# Side-chain requirements for a minibinder against a plant glycolipid transfer protein domain

A shallow, largely nonpolar surface with a charged rim poses a double problem: a binder must cover it closely enough to exclude water while leaving the neighbouring charges suitably paired or solvated. The target here, a glycolipid transfer protein domain-containing protein from vascular plants (Tracheophyta), presents such a site, with aromatic rings and small helical residues bordered by lysine, arginine and aspartate. The binder is a three-helix miniprotein of 63 residues. All structures and binding effects described here are computed, and none is an experimental finding.

Target sequence: MALAFGELAADLEAAGELSVTDFAKACSLVSVLFGSLGFAFKFAEKDYTSKVDDLVQASERFKTLGSLLEVDVEQGTVRNGGSHSRNLLRVKRGIEMVKILFEHILESECSHLRDSASKAYEAVFSQHHPWAIRKAVAAGTYTLPSKSQFLKVLKEDDASARIHMSGYVGGVKPVIHHVETLFLSRNLGLDW

Starting binder: QKLSKRQRLEEKIAELLGQLFDYTDDNDDDDDDDDKLQKLYNELIEVFKQFGGDPELIKFLSQ

Backbone model:
């Protein structure tokens, strides 16, 4: 996943825009991390993957993320359930959650996965969820696997896993910023 | 069996947490929806109490 987001970042730097196909393909590599959050969070991989799959389908009609968003703006459907734009915003939150998760793991070698996951959830999702969801997620974090077991999904030794996580964080950062800018430059907001 | 009971609790936690998330993600806002949200949450918390095991979880559920 680090290489894929590094390539997206380079394409973005060169072209000033992102392909829906390439974005969705890179995002699909992240699904396995959501699937590694243990039994309580099985819904997270399914939910994330379904939204990425929507963007894959949308790539048949839209070349760039900007063009996808513009059509929803013209139709007044940006916030509608199931719209490509709503799904794009949710996928952005997913890759951002993993970015913050990896950042915390890299910064806090002695932390438990629960601490890193809670920090990532608070940064990205908590503000969009009612109290019941926030409390349910908090309870669920006590059922997470160990950090070492979670990181086995990267299929690397400890040193290589840290390089992989750092590469992802660096590559995904401009991608997240670009998606946010697409929404903000059109006065759509990010808080829905 | 203990293993069978624990697996059923795990499946119920996963089911209820998923339902809770789907309910809020797909629905926009009604006072009646708050009652359904509360009922789902209460059911989930009772299943967590039965699942038990982690002293930190038990402490969290007691607040």
């Amino acid at each position: 996943m680090a290489l894929a987001f590094g390539e997206l970042a380079a394409d973005l730097e060169a072209a000033g825009e992102l392909s829906v196909t390439d974005f969705a393909k890179a995002c699909s590599l992240v699904s396995v991390l959501f699937g590694s959050l243990g039994f309580a969070f099985k819904f997270a991989e399914k939910d994330y993957t379904s939204k990425v799959d929507d963007l894959v389908q949308a790539s048949e009609r839209f070349k760039t993320l900007g063009s996808l968003l513009e059509v929803d703006v013209e139709q007044g459907t940006v916030r509608n359930g199931g719209s490509h734009s709503r799904n794009l915003l949710r996928v952005k939150r997913g890759i951002e959650m993993v970015k913050i998760l990896f950042e915390h793991i890299l910064e806090s070698e002695c932390s438990h996965l629960r601490d890193s996951a809670s920090k990532a959830y608070e940064a990205v999702f908590s503000q969009h969820h009612p109290w019941a969801i926030r409390k349910a997620v908090a309870a669920g974090t006590y059922t997470l696997p160990s950090k070492s077991q979670f990181l086995k999904v990267l299929k690397e030794d400890d040193a290589s896993a840290r390089i992989h996580m750092s590469g992802y964080v660096g590559g995904v950062k401009p991608v997240i910023h670009h998606v946010e800018t697409l929404f903000l430059s059109r006065n759509l907001g990010l808080d829905w | 069996q203990k293993l069978s009971k624990r697996q059923r609790l795990e499946e119920k936690i996963a089911e209820l947490l998923g339902q809770l998330f789907d309910y809020t993600d797909d629905n926009d806002d009604d006072d009646d929806d708050d009652d359904k949200l509360q009922k789902l949450y209460n059911e989930l918390i009772e299943v967590f109490k039965q699942f038990g095991g982690d002293p930190e979880l038990i402490k969290f559920l007691s607040q």

Initially, binder helix 1 runs from target F39 past F43 to P130 and I133. Helix 2 follows the target helix from W131 to T143, and helix 3 rests against target A138, A139 and Y142. Each mutant is compared with the template, the best design up to that point. Substitutions always refer to the binder.

## I13→A + F21→Y + D25→Y + E56→N

In helix 1, I13 touches target F39 and A40, F21 touches F43 and D47, and D25 pairs with K51 while lying near the like-charged D47. E56, in helix 3, rests on target Y142. This variant has greatly decreased predicted affinity relative to the template. Y21 hydrogen-bonds to target D47, Y25 to R90 and R93, and N56 retains Y142, but A13 no longer reaches A40. The new polar contacts may not repay the lost packing, although no single substitution can be blamed.

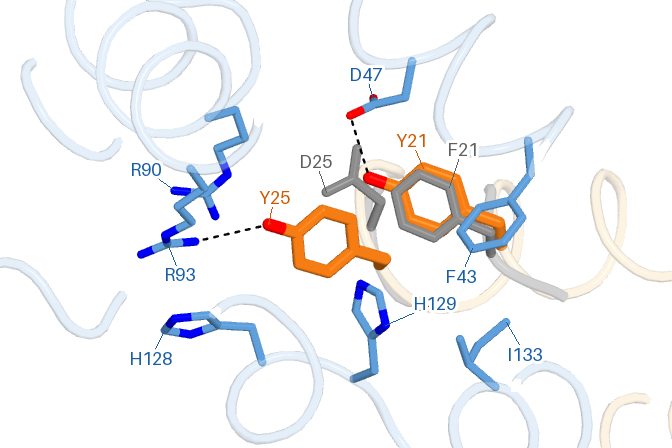
F21→Y and D25→Y near target F43, D47, R90 and R93, with old side chains gray, new ones orange and target residues blue. Throughout, dashed lines are the polar contacts of just the one model drawn; the text goes by what most predictions agree on, which may be fewer bonds.

## E10→Q + F21→Y + E56→K + L57→E

E10 lies against target F39 and F21 against F43 and D47; E56 and L57 both meet Y142, and L57 also covers A139. Here the substitutions lower predicted binding. Q10 retains its contact and Y21 again bonds to target D47, but K56 disengages, E57 loses A139, and binder F60 leaves A139 and Y142. A carboxylate probably suits this nonpolar patch less well than leucine.

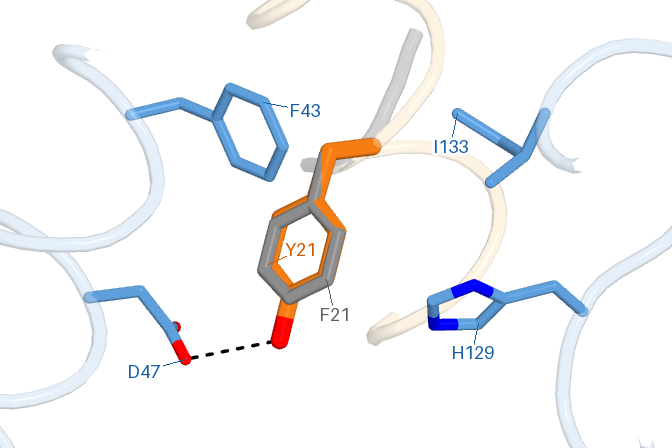
F21→Y beside target F43, D47, H129 and I133.

## D25→E

D25 sits between attraction to target K51 and repulsion from target D47. According to the prediction, D25→E makes the binder better at holding the target, and the mutant becomes the template. E25 gives up the salt bridge and only grazes target R86, while binder L17 loses F41 and A136. These contacts do not explain the gain; the extra methylene may give the carboxylate more freedom near D47, and glutamate generally favors a helix more than aspartate does.

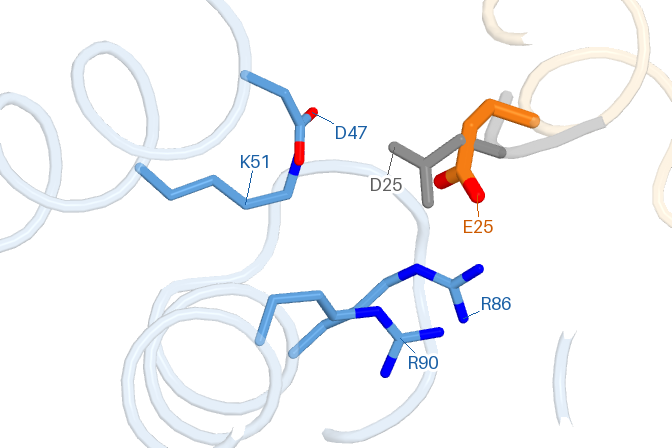
D25→E among target D47, K51, R86 and R90.

## F21→Y

This substitution adds a hydroxyl to the ring lying against target F43 and D47. With F21→Y, the modelled hold on the target is essentially unchanged, and the template keeps phenylalanine. Y21 preserves the packing, touches target I133 and hydrogen-bonds to D47. That bond may merely repay the cost of removing water from both groups. Tyrosine alone is thus unlikely to account for the earlier losses.

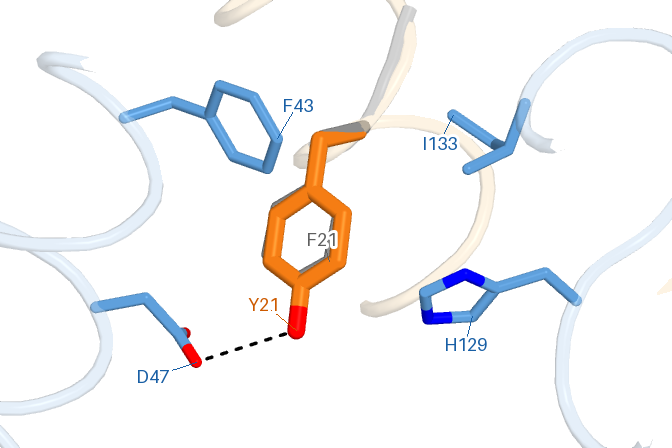
F21→Y with target F43, D47, H129 and I133.

## L17→V + Q38→H + L57→R + L61→V

L17 contacts target A40 and F43, Q38 in helix 2 contacts W131, L57 covers A139 and Y142, and L61 brushes A139. Predicted affinity is sharply decreased for this variant. No reliable binding arrangement emerges, so its contacts cannot be read. Shortening one leucine and replacing another with a charged residue could weaken both flanks of the interface.

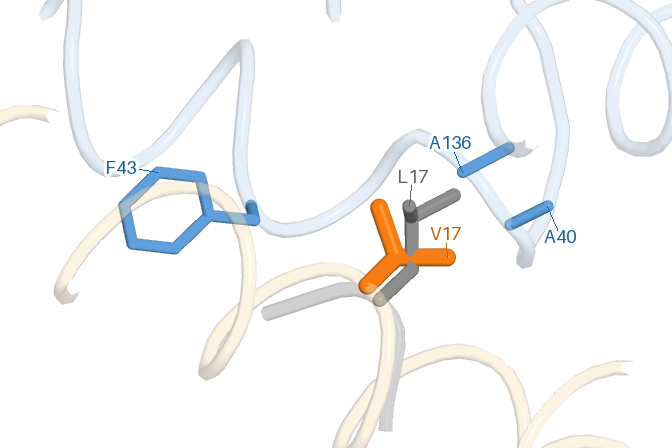
L17→V beside target A40, F43 and A136.

## E10→N + L17→Y + E56→F + L61→Y

E10 meets target F39, L17 meets A40 and F43, E56 meets Y142, and L61 lies at the margin of A139. Here the substitutions greatly lower predicted binding, and the binder cannot be placed with confidence. The added aromatic rings may be too bulky for this shallow surface, but that remains conjecture.

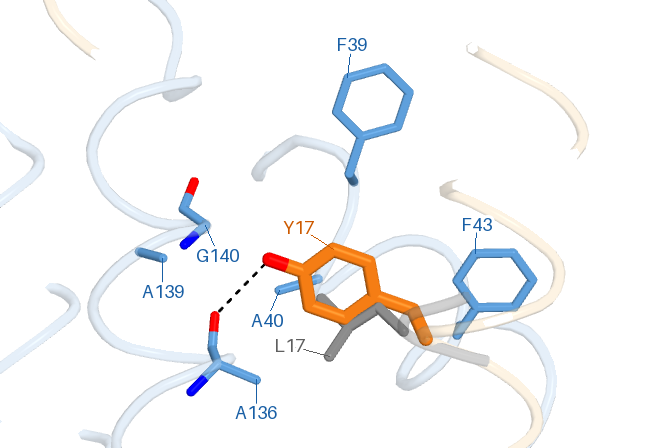
L17→Y near target F39, A40, F43 and A136.

## F51→H

F51, at the end of helix 2, spans target F39 and T143. According to the prediction, F51→H makes the binder worse at holding the target. H51 keeps F39 but loses T143, a loss that new contacts from binder L37 and Y41 apparently do not offset. The smaller, more polar imidazole probably covers this patch less effectively than a phenyl ring.

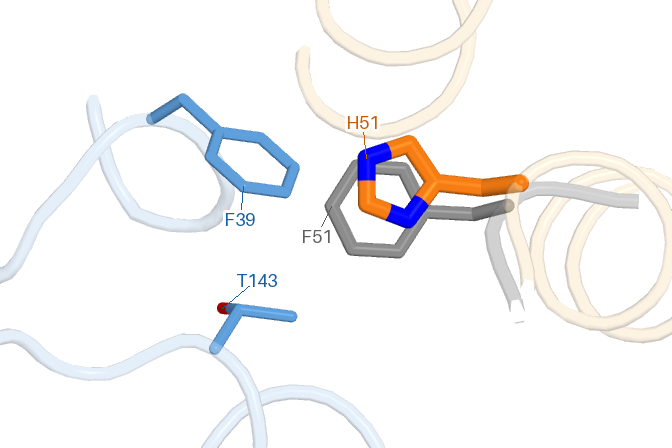
F51→H with target F39 and T143.

## F21→Y + I45→A + L57→E + F60→A

F21 contacts target F43 and D47, whereas I45 in helix 2 has no persistent target partner. L57 and F60 share target A139 and Y142, with F60 extending to A138. With these substitutions, the predicted hold loosens greatly, and no dependable complex is obtained. Since F21→Y alone is neutral, suspicion falls on stripping the nonpolar face of helix 3, or on I45→A weakening the binder's own fold.

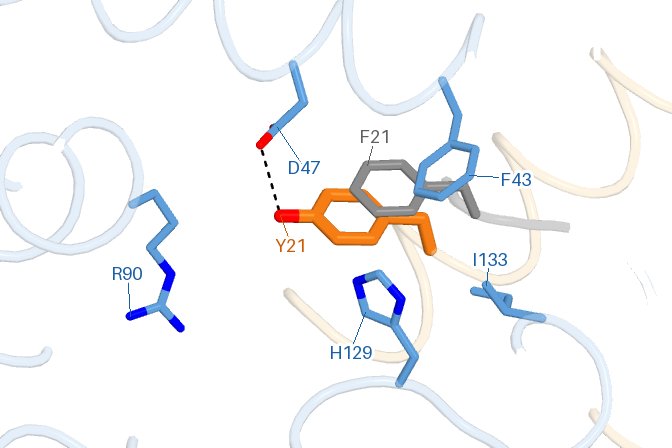
F21→Y among target F43, D47, R90, H129 and I133.

## E10→M + A14→I + L20→R + Y41→W

E10 touches target F39, and A14 grazes F39 and K42. L20 lies on target A132 and I133, and Y41 on W131, A132 and K135. This variant shows a large decrease in predicted affinity, with its placement left uncertain. Arginine brings charge to a nonpolar patch, while isoleucine and tryptophan demand more room; any of these could contribute.

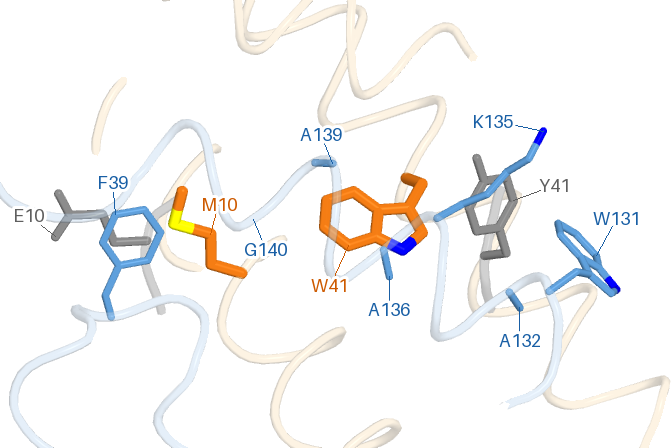
Y41→W and E10→M, with the variant laid onto the template's pose, near target F39, W131, A132 and K135.

## Q38→F + E56→S + L57→Y + L61→F

Q38 rests on target W131, E56 on Y142 and L57 on both A139 and Y142, while L61 scarcely reaches A139. Here the substitutions lower predicted binding substantially. F38 and F61 find no new partners, S56 disengages, Y57 loses target A139, and binder F51 loses T143. The larger rings seem to add bulk without improving the fit.

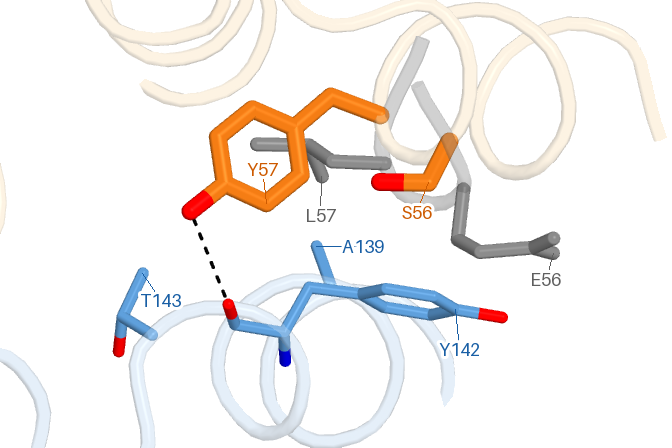
L57→Y and E56→S beside target A139, Y142 and T143.

## A14→G + G18→T + T24→V + L37→M

A14 lightly touches target F39 and K42, and G18 lightly touches F43. T24 sits on target P130 and I133, and L37 in helix 2 on A132. According to the prediction, these substitutions make the binder better at holding the target, and all are carried into the new template.

T18 now packs against target F43, V24 keeps threonine's partners with a methyl in place of the hydroxyl, and the flexible M37 spreads across P130, W131 and A132. G14 still grazes target F39, and binder D22 gains a salt bridge to K46. Fuller nonpolar coverage is a plausible cause, although the individual contributions are unresolved.

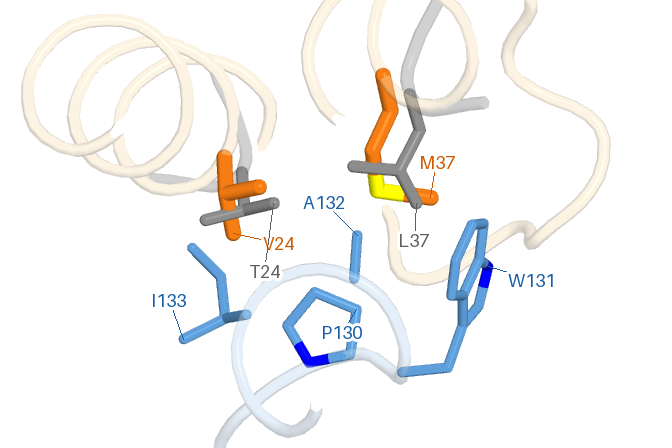
L37→M and T24→V against target P130, W131, A132 and I133.

## L17→Y + V24→L + D32→Y + L44→F

In this template L17 contacts target F43, V24 contacts P130 and I133, the loop residue D32 contacts W131, and L44 in helix 2 contacts A136. With these enlargements, the modelled hold loosens markedly. Y17 hydrogen-bonds to the target backbone at A136 and G140, F44 adds A139, and L24 and Y32 shift toward H129 and P130 respectively. However, binder I13, T18 and L20 lose target A40, F43 and A132, suggesting that the added bulk unseats helix 1.

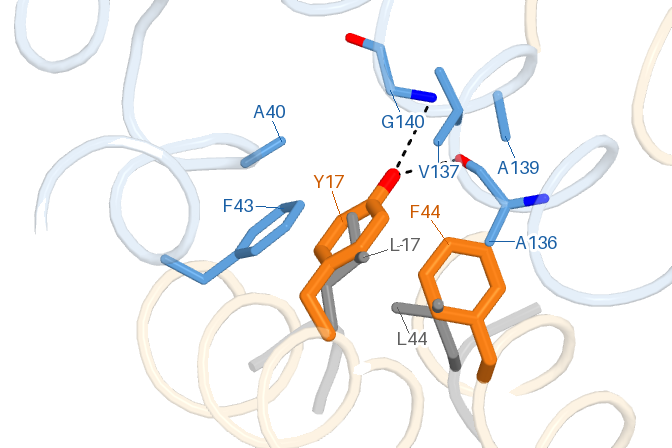
L17→Y and L44→F near target A40, F43, A136 and G140.

## I13→V + T18→G + F21→Y + M37→I

I13 covers target F39 and A40, T18 meets F43, F21 meets F43, D47 and I133, and M37 spans P130 to A132. Predicted affinity for this variant falls far below that of the template. V13 loses target A40, G18 hardly reaches F43, and I37 retains only P130. Y21 bonds to target D47 and exchanges I133 for H129. Shorter side chains probably leave the surface incompletely covered.

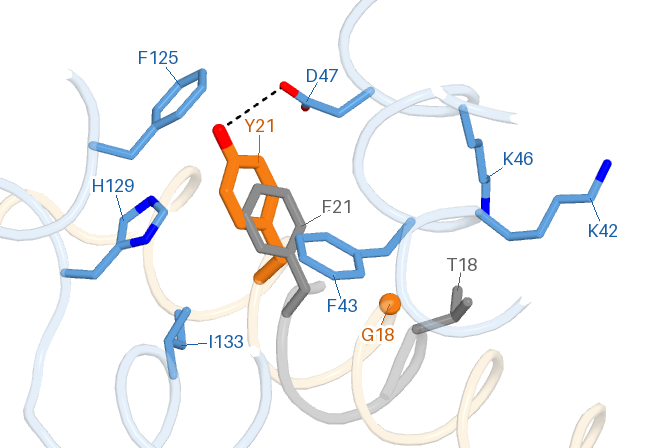
F21→Y and T18→G near target F43, K46, D47 and H129.

## D22→L + F48→Y + D54→I + E56→W

D22 pairs with target K46, and the loop residue D54 with R114. F48 in helix 2 lies across target A139, G140 and T143, and E56 touches Y142. Here the substitutions strongly lower predicted binding. Both salt bridges disappear, W56 simply retains target Y142, and Y48 trades packing on G140 and T143 for a hydrogen bond to the G140 backbone. Binder E25 gains salt bridges to target R86 and R90, but these apparently cannot make up for the losses.

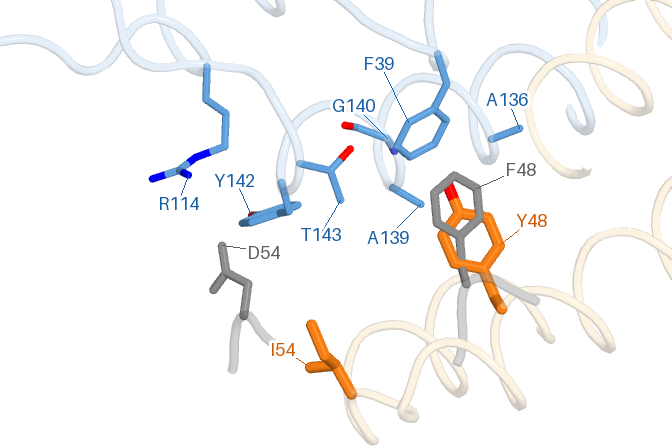
F48→Y and D54→I with target R114, A139, G140 and T143.

## L17→V

L17 sits in the middle of helix 1, against target F43. According to the prediction, L17→V makes the binder much worse at holding the target. V17 still touches target F43 and adds A136, and helix 3 gains contacts, yet binder I13 loses A40, T18 loses F43, and D28 loses its salt bridge to R86. Leucine's particular shape may therefore determine how the whole helix sits. This substitution could also account for much of the loss in the earlier mutant containing it.

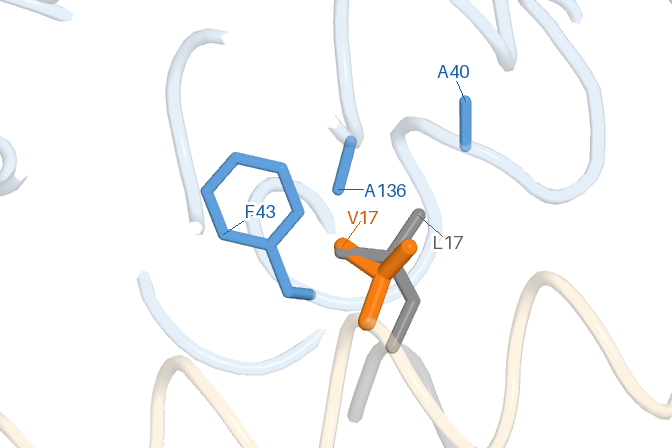
L17→V alone, beside target A40, F43 and A136.

## L17→I + L20→Y + E56→M + L57→F

L17 meets target F43, L20 meets A132 and I133, E56 meets Y142, and L57 meets A139 and Y142. With these substitutions, the predicted hold loosens greatly. The binder shifts on the target: I17 touches F43 and A136, Y20 moves to P130, M56 adds T143, and F57 loses Y142. Binder I13, F21 and D22 also lose partners, suggesting that nonpolar character cannot compensate for altered shape.

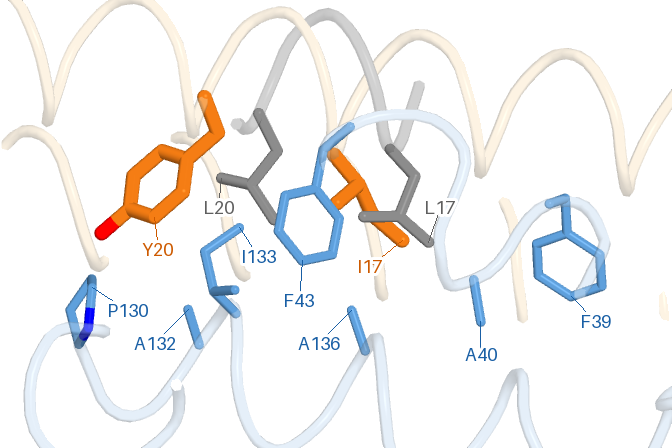
L17→I and L20→Y near target F43, P130, A132 and I133.

## What the target asks of a binder

The best design carries A14→G + G18→T + T24→V + D25→E + L37→M. It is predicted to bind better than the starting binder, and its interface is modelled with confidence.

Final binder: QKLSKRQRLEEKIGELLTQLFDYVEDNDDDDDDDDKMQKLYNELIEVFKQFGGDPELIKFLSQ

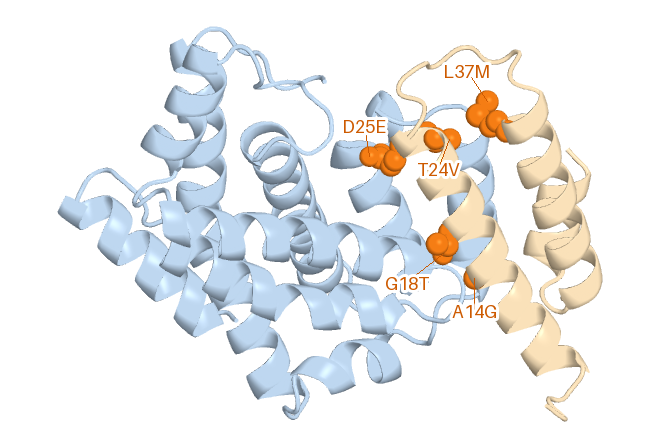
The final complex, with the target pale blue, the binder pale orange and side chains that differ from the start as orange spheres.

The predictions favor closely fitted, mostly nonpolar side chains. Single substitutions give the firmest evidence: binder position 17 prefers leucine to valine against target F43, position 51 prefers phenylalanine to histidine across F39 and T143, and position 25 prefers glutamate to aspartate near D47. Position 21 accepts either phenylalanine or tyrosine.

Combined substitutions support the rest more tentatively. The models favor binder I13 and T18 along target F39 to F43, aliphatic L20, V24 and M37 over target P130 to I133, and Y41, L44 and F48 along the adjoining target helix. Binder L57 and F60 cover target A139 and Y142, while the acidic D22, D28 and D54 pair with target K46, R86 and R114 at the rim.

The predictions disfavor shortening these packing residues, introducing charge at binder positions 20 or 57, removing the rim's acidic partners, and crowding the interface with additional aromatic rings. An added hydrogen bond appears to offer little, particularly when it comes at the expense of close packing.